This site, on a DUF1573 domain-containing protein from Candidatus Roizmanbacteria, mixes asparagines, serines and charged residues with nonpolar patches, mostly in loops. An antibody Fv must cover the nonpolar surface while satisfying the polar groups it buries. Every structure and outcome here is computed, and none is measured.

Target: MIKKDQSEDRSANFKIKNVGQKSLQLSNINSSCNCTFGQVVIDGKESEVFGMHNVSDFAGEVLPGKEVIIKVTYRPSIMPVYGVVEREVYVNTNDPENPKLVFKVKATVN

Starting design: VH: QVQLQESGPGLVKPSETLSLTCTVSGGSFKKVSFSWVRQPPGKGLEWIGYINTRELDIYNPSLKSRLTISVDMSKSQFSLTLSSATAADTAVYYCARSGGSYSDIYFAYWGQGTLVTVSS VL: DIVMTQSPLSLPVTPGEPASISCRSSQSLLYDDGDNYLAWYLQKPGQSPQLLIYLASNRASGVPDRFSGSGSGTDFTLKISRVEAEDVGVYYCMQDFEFPLTFGQGTRLEIK

The predicted pose of the binder on its target:
């Protein structure tokens, strides 16, 4: 059993590749909880964290054929709960087939 | 002097779709978020869902399968549809706007509310 | 979901006396920025709700200074230093720490 205030962060990386012929614009990064953050990672450099109360006009750009990483971090120490926990990060795009991307992190806190 | 006004039919038949529009005037319709909140007669408040002006929509899980919220920037409006209406959906429906940024969620401005009755 | 529990549910007061309303959350609303994501609303009879307090302790624009919010973590209090007749209505706390946003069940403040 993990004590709530002693839980370590849980992070997952999600790759986004632009397989189209236009620049892919990323914006409006948001999260389901103050305990969960999204970042854009370019060349190993992490952006500032974005979330439920730090949503900005961040405009990331992925050129055709290129890719970036969305890093999703769940920080249980901010809101420790026991059991199965699912947290989400949302990202808007200019792709009409994928206007809203949802990235999920699941963890079991004992 | 931000003002919000709900509009739509006050009577909806069971199994049909409940549809409402909120018209926003006075103040910016940019970089803010909106919510729908409902209140059954004599009961407390229930948050329905959220949309911001970049069209990120987030729904109460209890309603998500029946719910769509959208925004029309050109008309300064956002809307609600709730399919397969039942008597449990009878409530006063309020639209609300956040303070002054995407990061503000609390409801600084409220519409006057509109009663929707689901009845045969 | 974060459960918000208010007490008392009914609060009769005499005008001029103080009033205090408690709100407790099932999980902490305190974030790393030092803010507590808790708002208070008043719904006067026949009216829509109006914002009183955001981030646990900040008064919204136009709200009289007799209203104050305090608390941190899971325990929050709305105080009215001297109740006036216009303060009658139902008071709701709401958390905006996570979706879905959730309200307390309401506290009806009445003149006795």
């Amino acid at each position: 059993m993990i004590k709530k205030d002693q839980s370590e962060d849980r992070s997952a990386n999600f790759k986004i590749k632009n397989v189209g012929q236009k620049s892919l614009q990323l914006s409006n990064i948001n999260s389901s909880c103050n305990c969960t953050f999204g970042q854009v990672v370019i060349d190993g450099k992490e952006s500032e964290v974005f979330g439920m109360h730090n949503v900005s006009d961040f405009a990331g750009e992925v050129l055709p054929g290129k890719e970036v990483i969305i890093k999703v971090t769940y920080r249980p120490s901010i809101m420790p709960v026991y059991g199965v926990v699912e947290r989400e990060v949302y990202v808007n795009t200019n792709d009409p087939e994928n206007p809203k991307l949802v990235f999920k992190v699941k963890a079991t806190v004992n | 002097q931000v003002q919000l006004q709900e509009s739509g039919p006050g009577l909806v038949k069971p199994s049909e779709t409940l549809s409402l529009t909120c018209t926003v005037s006075g103040g910016s319709f940019k970089k803010v978020s909106f919510s729908w909140v409902r209140q059954p007669p004599g009961k407390g408040l229930e948050w329905i869902g959220y949309i911001n002006t970049r069209e990120l929509d987030i729904y109460n899980p209890s309603l998500k399968s029946r719910l769509t919220i959208s925004v029309d920037m050109s008309k300064s409006q956002f809307s609600l549809t709730l399919s397969s209406a039942t008597a449990a959906d009878t409530a006063v429906y309020y639209c609300a706007r956040s303070g002054g940024s995407y990061s503000d969620i609390y409801f600084a401005y409220w519409g006057q509310g509109t009663l929707v009755t689901v009845s045969s | 979901d974060i459960v918000m529990t208010q007490s008392p549910l009914s609060l009769p007061v005499t005008p001029g006396e103080p009033a205090s309303i408690s709100c407790r959350s099932s999980q902490s609303l305190l974030y790393d920025d030092g803010d507590n994501y808790l708002a208070w609303y008043l719904q006067k009879p026949g009216q829509s709700p109006q914002l009183l307090i955001y981030l646990a302790s900040n008064r919204a624009s136009g709200v009289p200074d007799r209203f104050s919010g305090s608390g941190s973590g899971t325990d929050f209090t709305l105080k009215i230093s001297r109740v006036e007749a216009e303060d009658v209505g139902v008071y709701y706390c709401m958390q905006d720490f996570e979706f879905p946003l959730t309200f307390g069940q309401g506290t009806r403040l009445e003149i006795k």

Numbering is sequential along each chain. Residues without a heavy-chain or light-chain label belong to the target.

## Mutant 1

Carrying light-chain Y37N, the binder is predicted to bind better than the starting design. The CDR-L1 tyrosine rests against H53. Asparagine keeps that contact and adds a hydrogen bond to N34, probably because its short amide suits this polar neighbor. The mutation is kept.

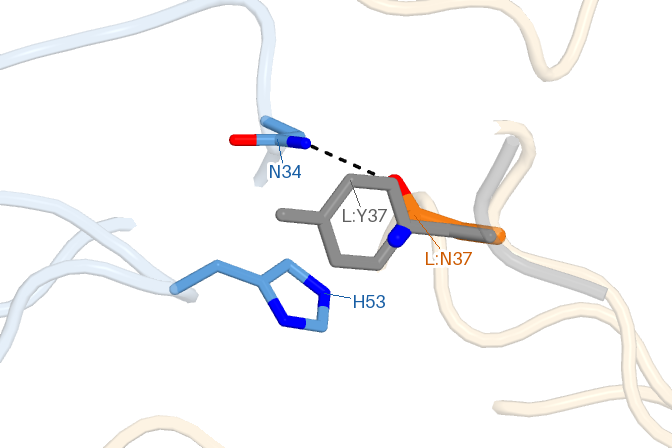
Light-chain Y37N near target N34 and H53, with the old side chain gray, the new one orange and target residues blue. Only one of the repeated predictions is pictured each time, with dashes for its possible hydrogen bonds; the text goes by what most predictions agree on, which may be fewer bonds.

## Mutant 2

Following heavy-chain K31L and L56F, the complex shows greatly improved predicted binding. Heavy-chain 31, in CDR-H1, gives up its salt bridge to target D57. In CDR-H2, leucine touches N30, Y90 and K100, whereas phenylalanine covers N28, N30 and Y90. A ring may suit that surface, though neither mutation is isolated. Both carry forward.

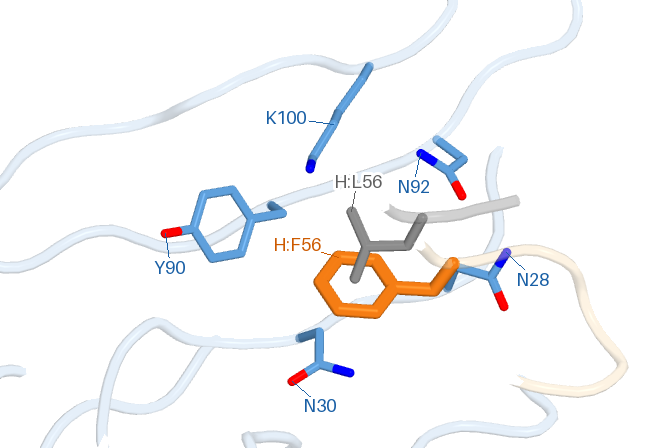
Heavy-chain L56F among target N28, N30, Y90 and K100.

## Mutant 3

Heavy-chain R54Y with light-chain D96L is predicted to be strongly unfavorable against the best design so far. The arginine lies against target D57 and bonds to N28 through its backbone; the CDR-L3 aspartate engages H53. The mutant has no reliable modelled pose, so neither charge's removal can be singled out. Both mutations are dropped.

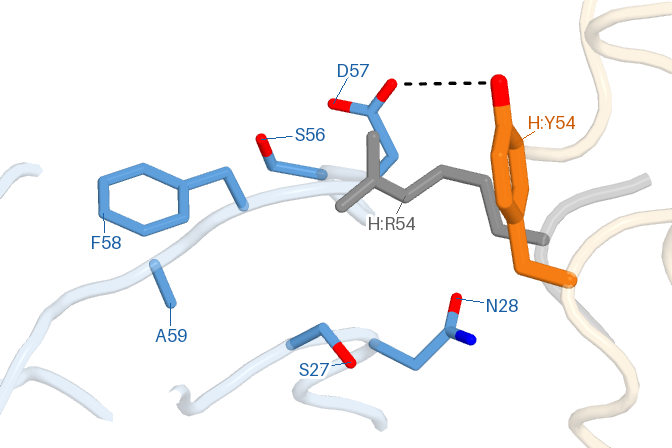
Heavy-chain R54Y near target N28 and D57.

## Mutant 4

In the light-chain E98I and F99M mutant, the predicted hold on the target is far weaker. These CDR-L3 positions originally contact C33 and M52, with a backbone hydrogen bond to S32. No dependable pose emerges, leaving the cause unclear, and neither mutation stays.

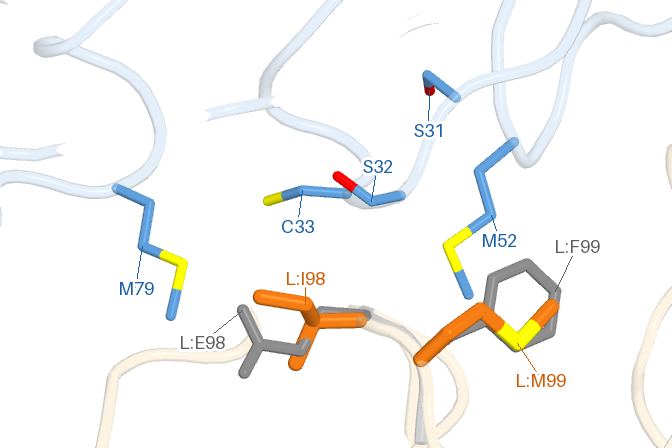
Light-chain E98I and F99M near target S32, C33 and M52.

## Mutant 5

Predicted binding with heavy-chain R54Y and light-chain N37L falls far behind the best design so far. Tyrosine still touches target D57, but the backbone bond to N28 goes. Leucine touches N34 without the amide needed to bond to it, and leaves H53. Heavy-chain S103 also loses bonds to the H53 and V55 backbones. The pair is discarded.

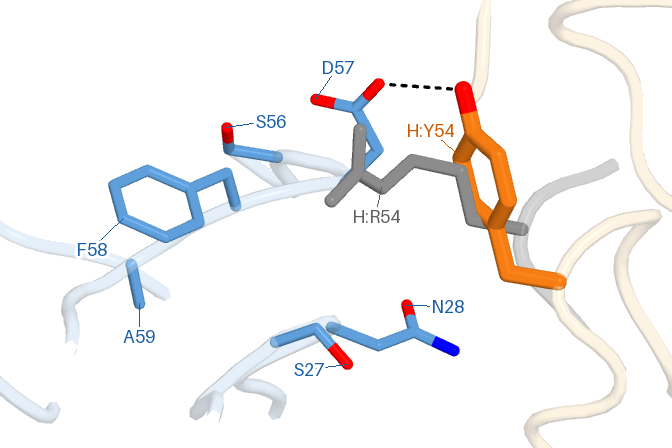
Heavy-chain R54Y beside target N28, S56 and D57.

## Mutant 6

Carrying heavy-chain F56Y and light-chain Q27R and F97Y, the binder is predicted to be severely impaired. Hydroxyls are added to rings that lie on Y90 and on C35, I78 and M79 respectively, and a charge arrives beside M79 and V81. These surfaces may resist added polarity, but the pose is too uncertain to tell. None is retained.

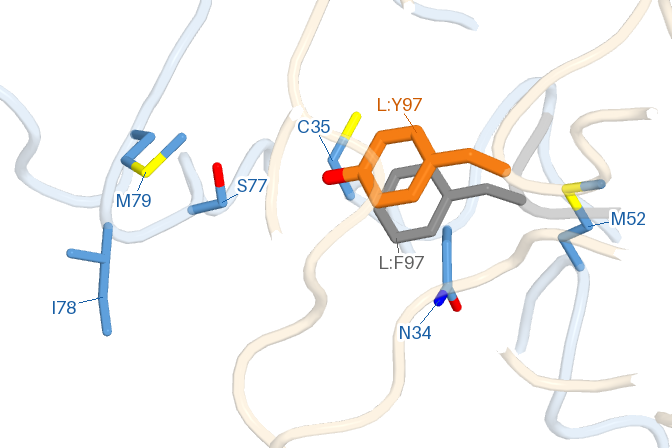
Light-chain F97Y near target N34, C35, I78 and M79.

## Mutant 7

Following heavy-chain E55G and Y102K and light-chain E98M, predicted binding improves. Heavy-chain 55 only grazes N28 and N92 either way. In CDR-H3, lysine brushes N54 and V55, where tyrosine rested on V55. Methionine keeps the C33 contact and adds M79, plausibly a better nonpolar match than glutamate. Credit cannot be divided, and all three are kept.

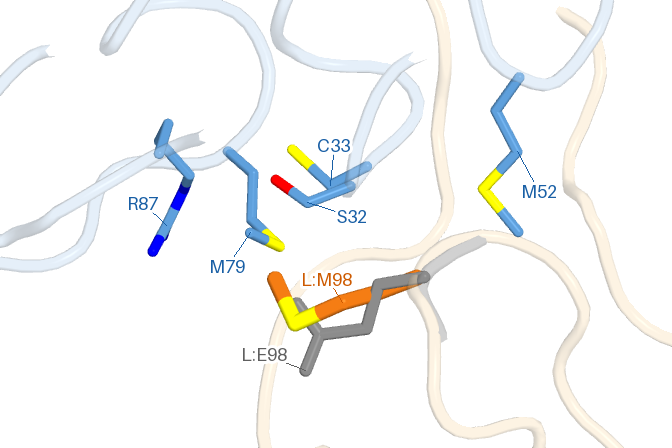
Light-chain E98M beside target C33 and M79.

## Mutant 8

Light-chain S28A with Y31D is predicted to be favorable. Light-chain 28 stays marginal, near M79. The tyrosine lies across N34, F37 and I78, and aspartate exchanges all that for a hydrogen bond to N34. This echoes Y37N and suggests that N34 favors short polar partners, although alanine may contribute. Both join the best design so far.

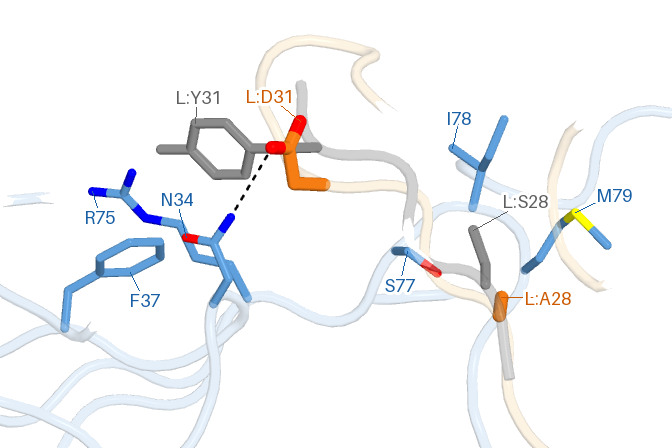
Light-chain Y31D and S28A near target N34, F37, I78 and M79.

## Mutant 9

With heavy-chain L31V and light-chain D32P, the predicted hold is essentially unchanged. Valine settles against V55, which leucine only skims. Proline loses the aspartate's salt bridge to R75 but rests on R75 and F37. The changes may offset each other or matter little; neither is adopted.

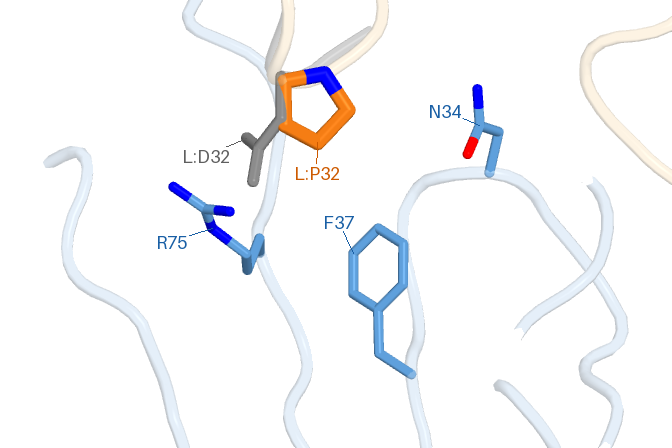
Light-chain D32P beside target F37 and R75.

## Mutant 10

Predicted binding with light-chain D32G resembles that of the best design so far. Glycine loses the R75 salt bridge and makes no lasting contact. The bridge thus seems dispensable, perhaps because water competes for both charges. Aspartate remains.

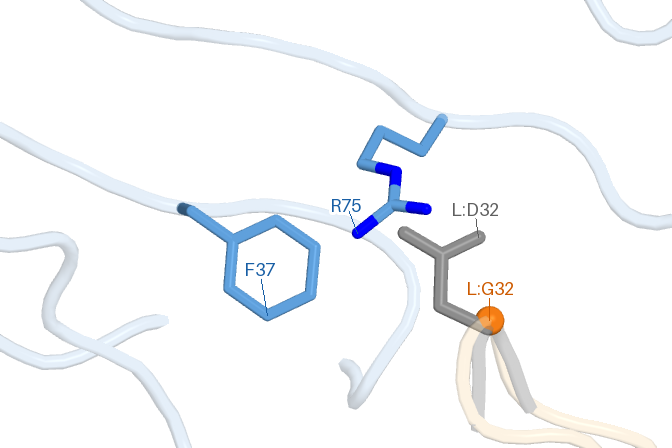
Light-chain D32G near target F37 and R75.

## Mutant 11

Carrying heavy-chain G55I and light-chain A28G, the binder is predicted to be impaired. Both positions start with only glancing contacts. Isoleucine merely grazes N92, while glycine gains a backbone hydrogen bond to M79. Heavy-chain K102, which rests on V55 in the best design so far, loses that contact. The local contacts do not explain the decline, and both mutations are dropped.

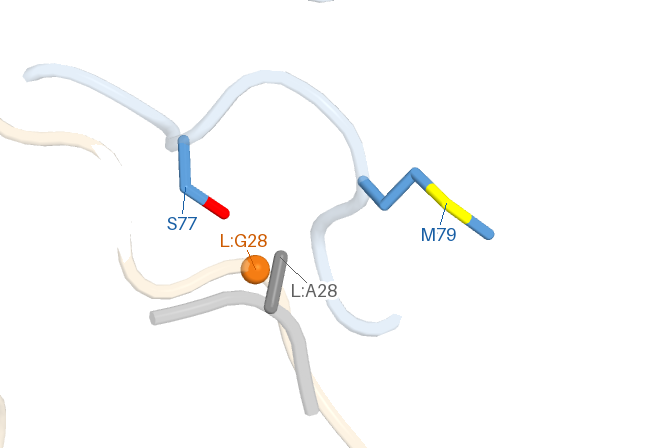
Light-chain A28G near target S77 and M79.

## Mutant 12

Following heavy-chain Y50F and R54I, predicted binding worsens. Heavy-chain 50 loses its faint contact with N30 and V55. Isoleucine preserves the backbone bond to N28 but leaves target D57, whose charge probably suits arginine better. Heavy-chain K102 also loses its N54 hydrogen bond and V55 contact. Neither mutation is kept.

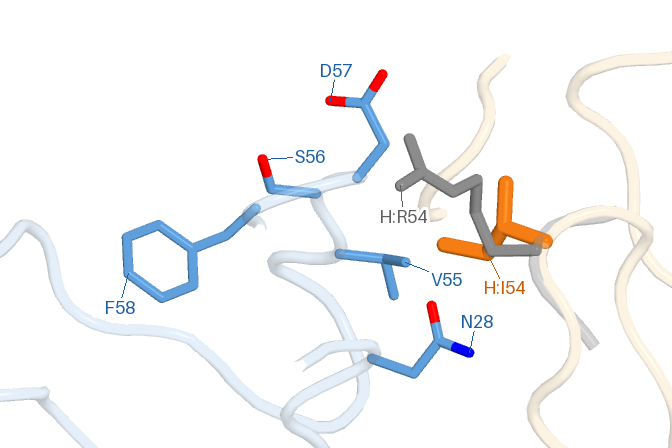
Heavy-chain R54I near target N28 and D57.

## Mutant 13

Heavy-chain F56L with light-chain L30S is predicted to be unfavorable. Leucine keeps the ring's partners and adds N92 and K100, but serine abandons I78, and heavy-chain R54 loses its bond to N28. Wider contact need not mean better fit: losing either the ring or the cover over I78 could be responsible. Both are rejected.

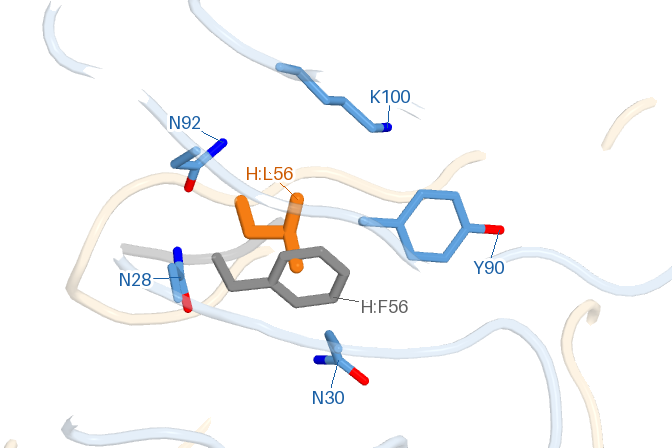
Heavy-chain F56L among target N28, N30, Y90, N92 and K100.

## Mutant 14

With heavy-chain Y50F and light-chain D31E and F97L, the predicted hold is much weaker. Heavy-chain 50 again loses its faint contacts. Glutamate still bonds to N34, as does the leucine backbone, but leucine touches M79 in place of C35. Light-chain D96 stops resting on H53. Losing the ring may disturb CDR-L3, though this is not isolated. The set is dropped.

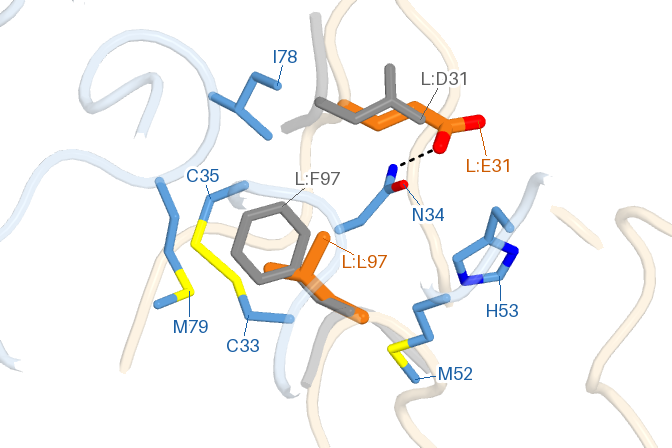
Light-chain F97L and D31E around target N34, C35 and M79.

## Mutant 15

Predicted binding with heavy-chain K102R roughly matches the best design so far. Arginine preserves the hydrogen bonds to N54 and the V55 backbone, still rests on V55, and adds a salt bridge to E48. That extra charge pair apparently contributes little, and lysine stays.

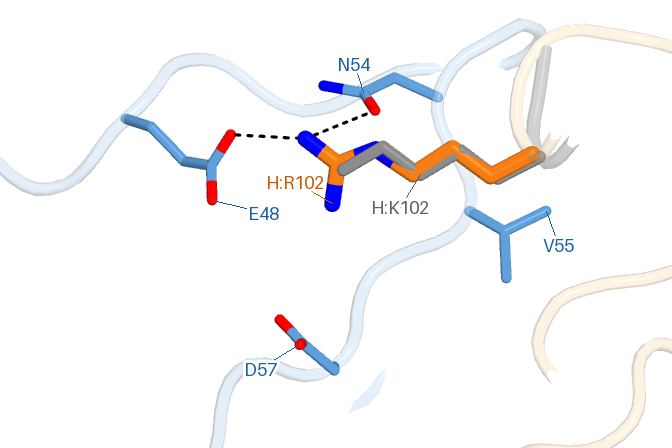
Heavy-chain K102R near target E48, N54 and V55.

## Mutant 16

Carrying heavy-chain L31F and light-chain D32E, the binder is about unchanged in predicted binding. Phenylalanine makes fuller contact with V55, and the longer acid reaches F37 while keeping the R75 salt bridge. Both positions appear tolerant, and neither mutation is adopted.

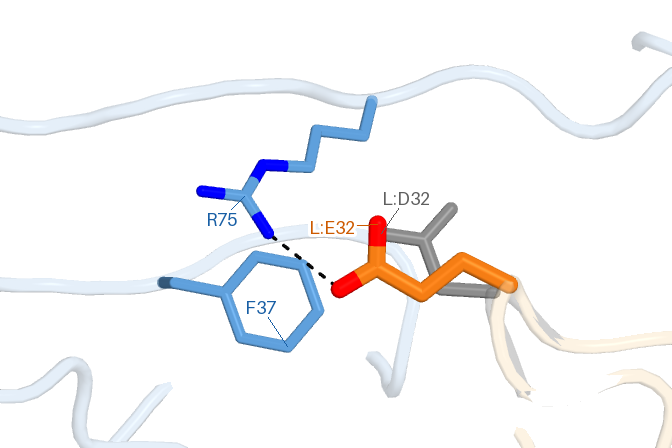
Light-chain D32E beside target F37 and R75.

## Mutant 17

Following light-chain A28W and F99P, predicted binding drops sharply. Tryptophan rests on M79, which alanine only brushes. Proline still touches M52 but lacks a backbone NH, which probably explains the lost hydrogen bond to S32. Heavy-chain K102 and S103 also lose bonds to N54 and H53. Either mutation could contribute, and both are discarded.

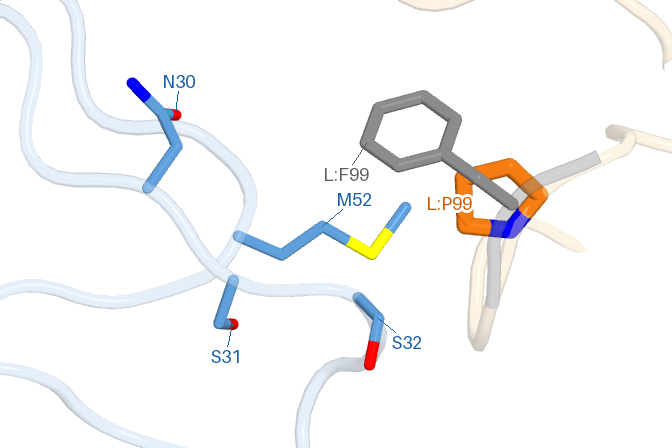
Light-chain F99P near target S32 and M52.

## What the target favors

The best design overall is mutant 8, with heavy-chain K31L, E55G, L56F and Y102K and light-chain S28A, Y31D, Y37N and E98M. Its modelled interface is confident, and its predicted binding far exceeds the start's.

Final design: VH: QVQLQESGPGLVKPSETLSLTCTVSGGSFKLVSFSWVRQPPGKGLEWIGYINTRGFDIYNPSLKSRLTISVDMSKSQFSLTLSSATAADTAVYYCARSGGSKSDIYFAYWGQGTLVTVSS VL: DIVMTQSPLSLPVTPGEPASISCRSSQALLDDDGDNNLAWYLQKPGQSPQLLIYLASNRASGVPDRFSGSGSGTDFTLKISRVEAEDVGVYYCMQDFMFPLTFGQGTRLEIK

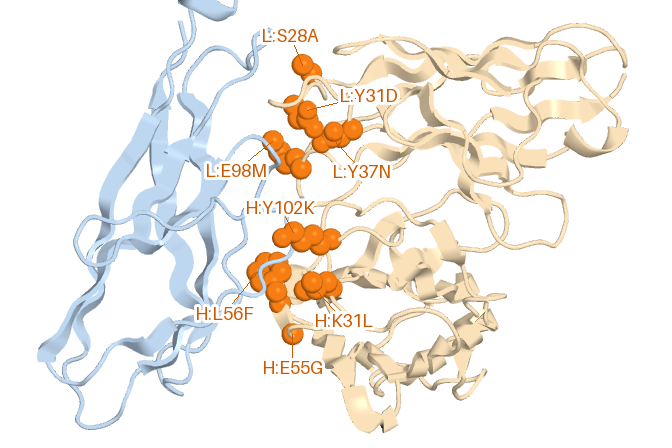
The whole final complex, with the target pale blue, the binder pale orange and side chains that differ from the start as orange spheres.

The predictions favor short polar side chains at light-chain 31 and 37, both bonding to N34; only Y37N shows a gain on its own. They favor phenylalanine at light-chain 97 and 99, whose backbones pair with N34 and S32, with methionine between them against C33. Light-chain D96 and heavy-chain S103 hold H53, and light-chain L30 covers I78.

On the heavy chain, they favor phenylalanine at 56 over N28, N30 and Y90, arginine at 54 beside target D57, and lysine or arginine at 102 against N54 and V55. Heavy-chain 31 and light-chain 32 accept varied side chains, and salt bridges to R75 or E48 offer little.

Avoid replacing heavy-chain R54 or light-chain F97 or F99, especially with a proline that breaks backbone pairing. Every such mutant is predicted to bind worse, though each also carries other mutations.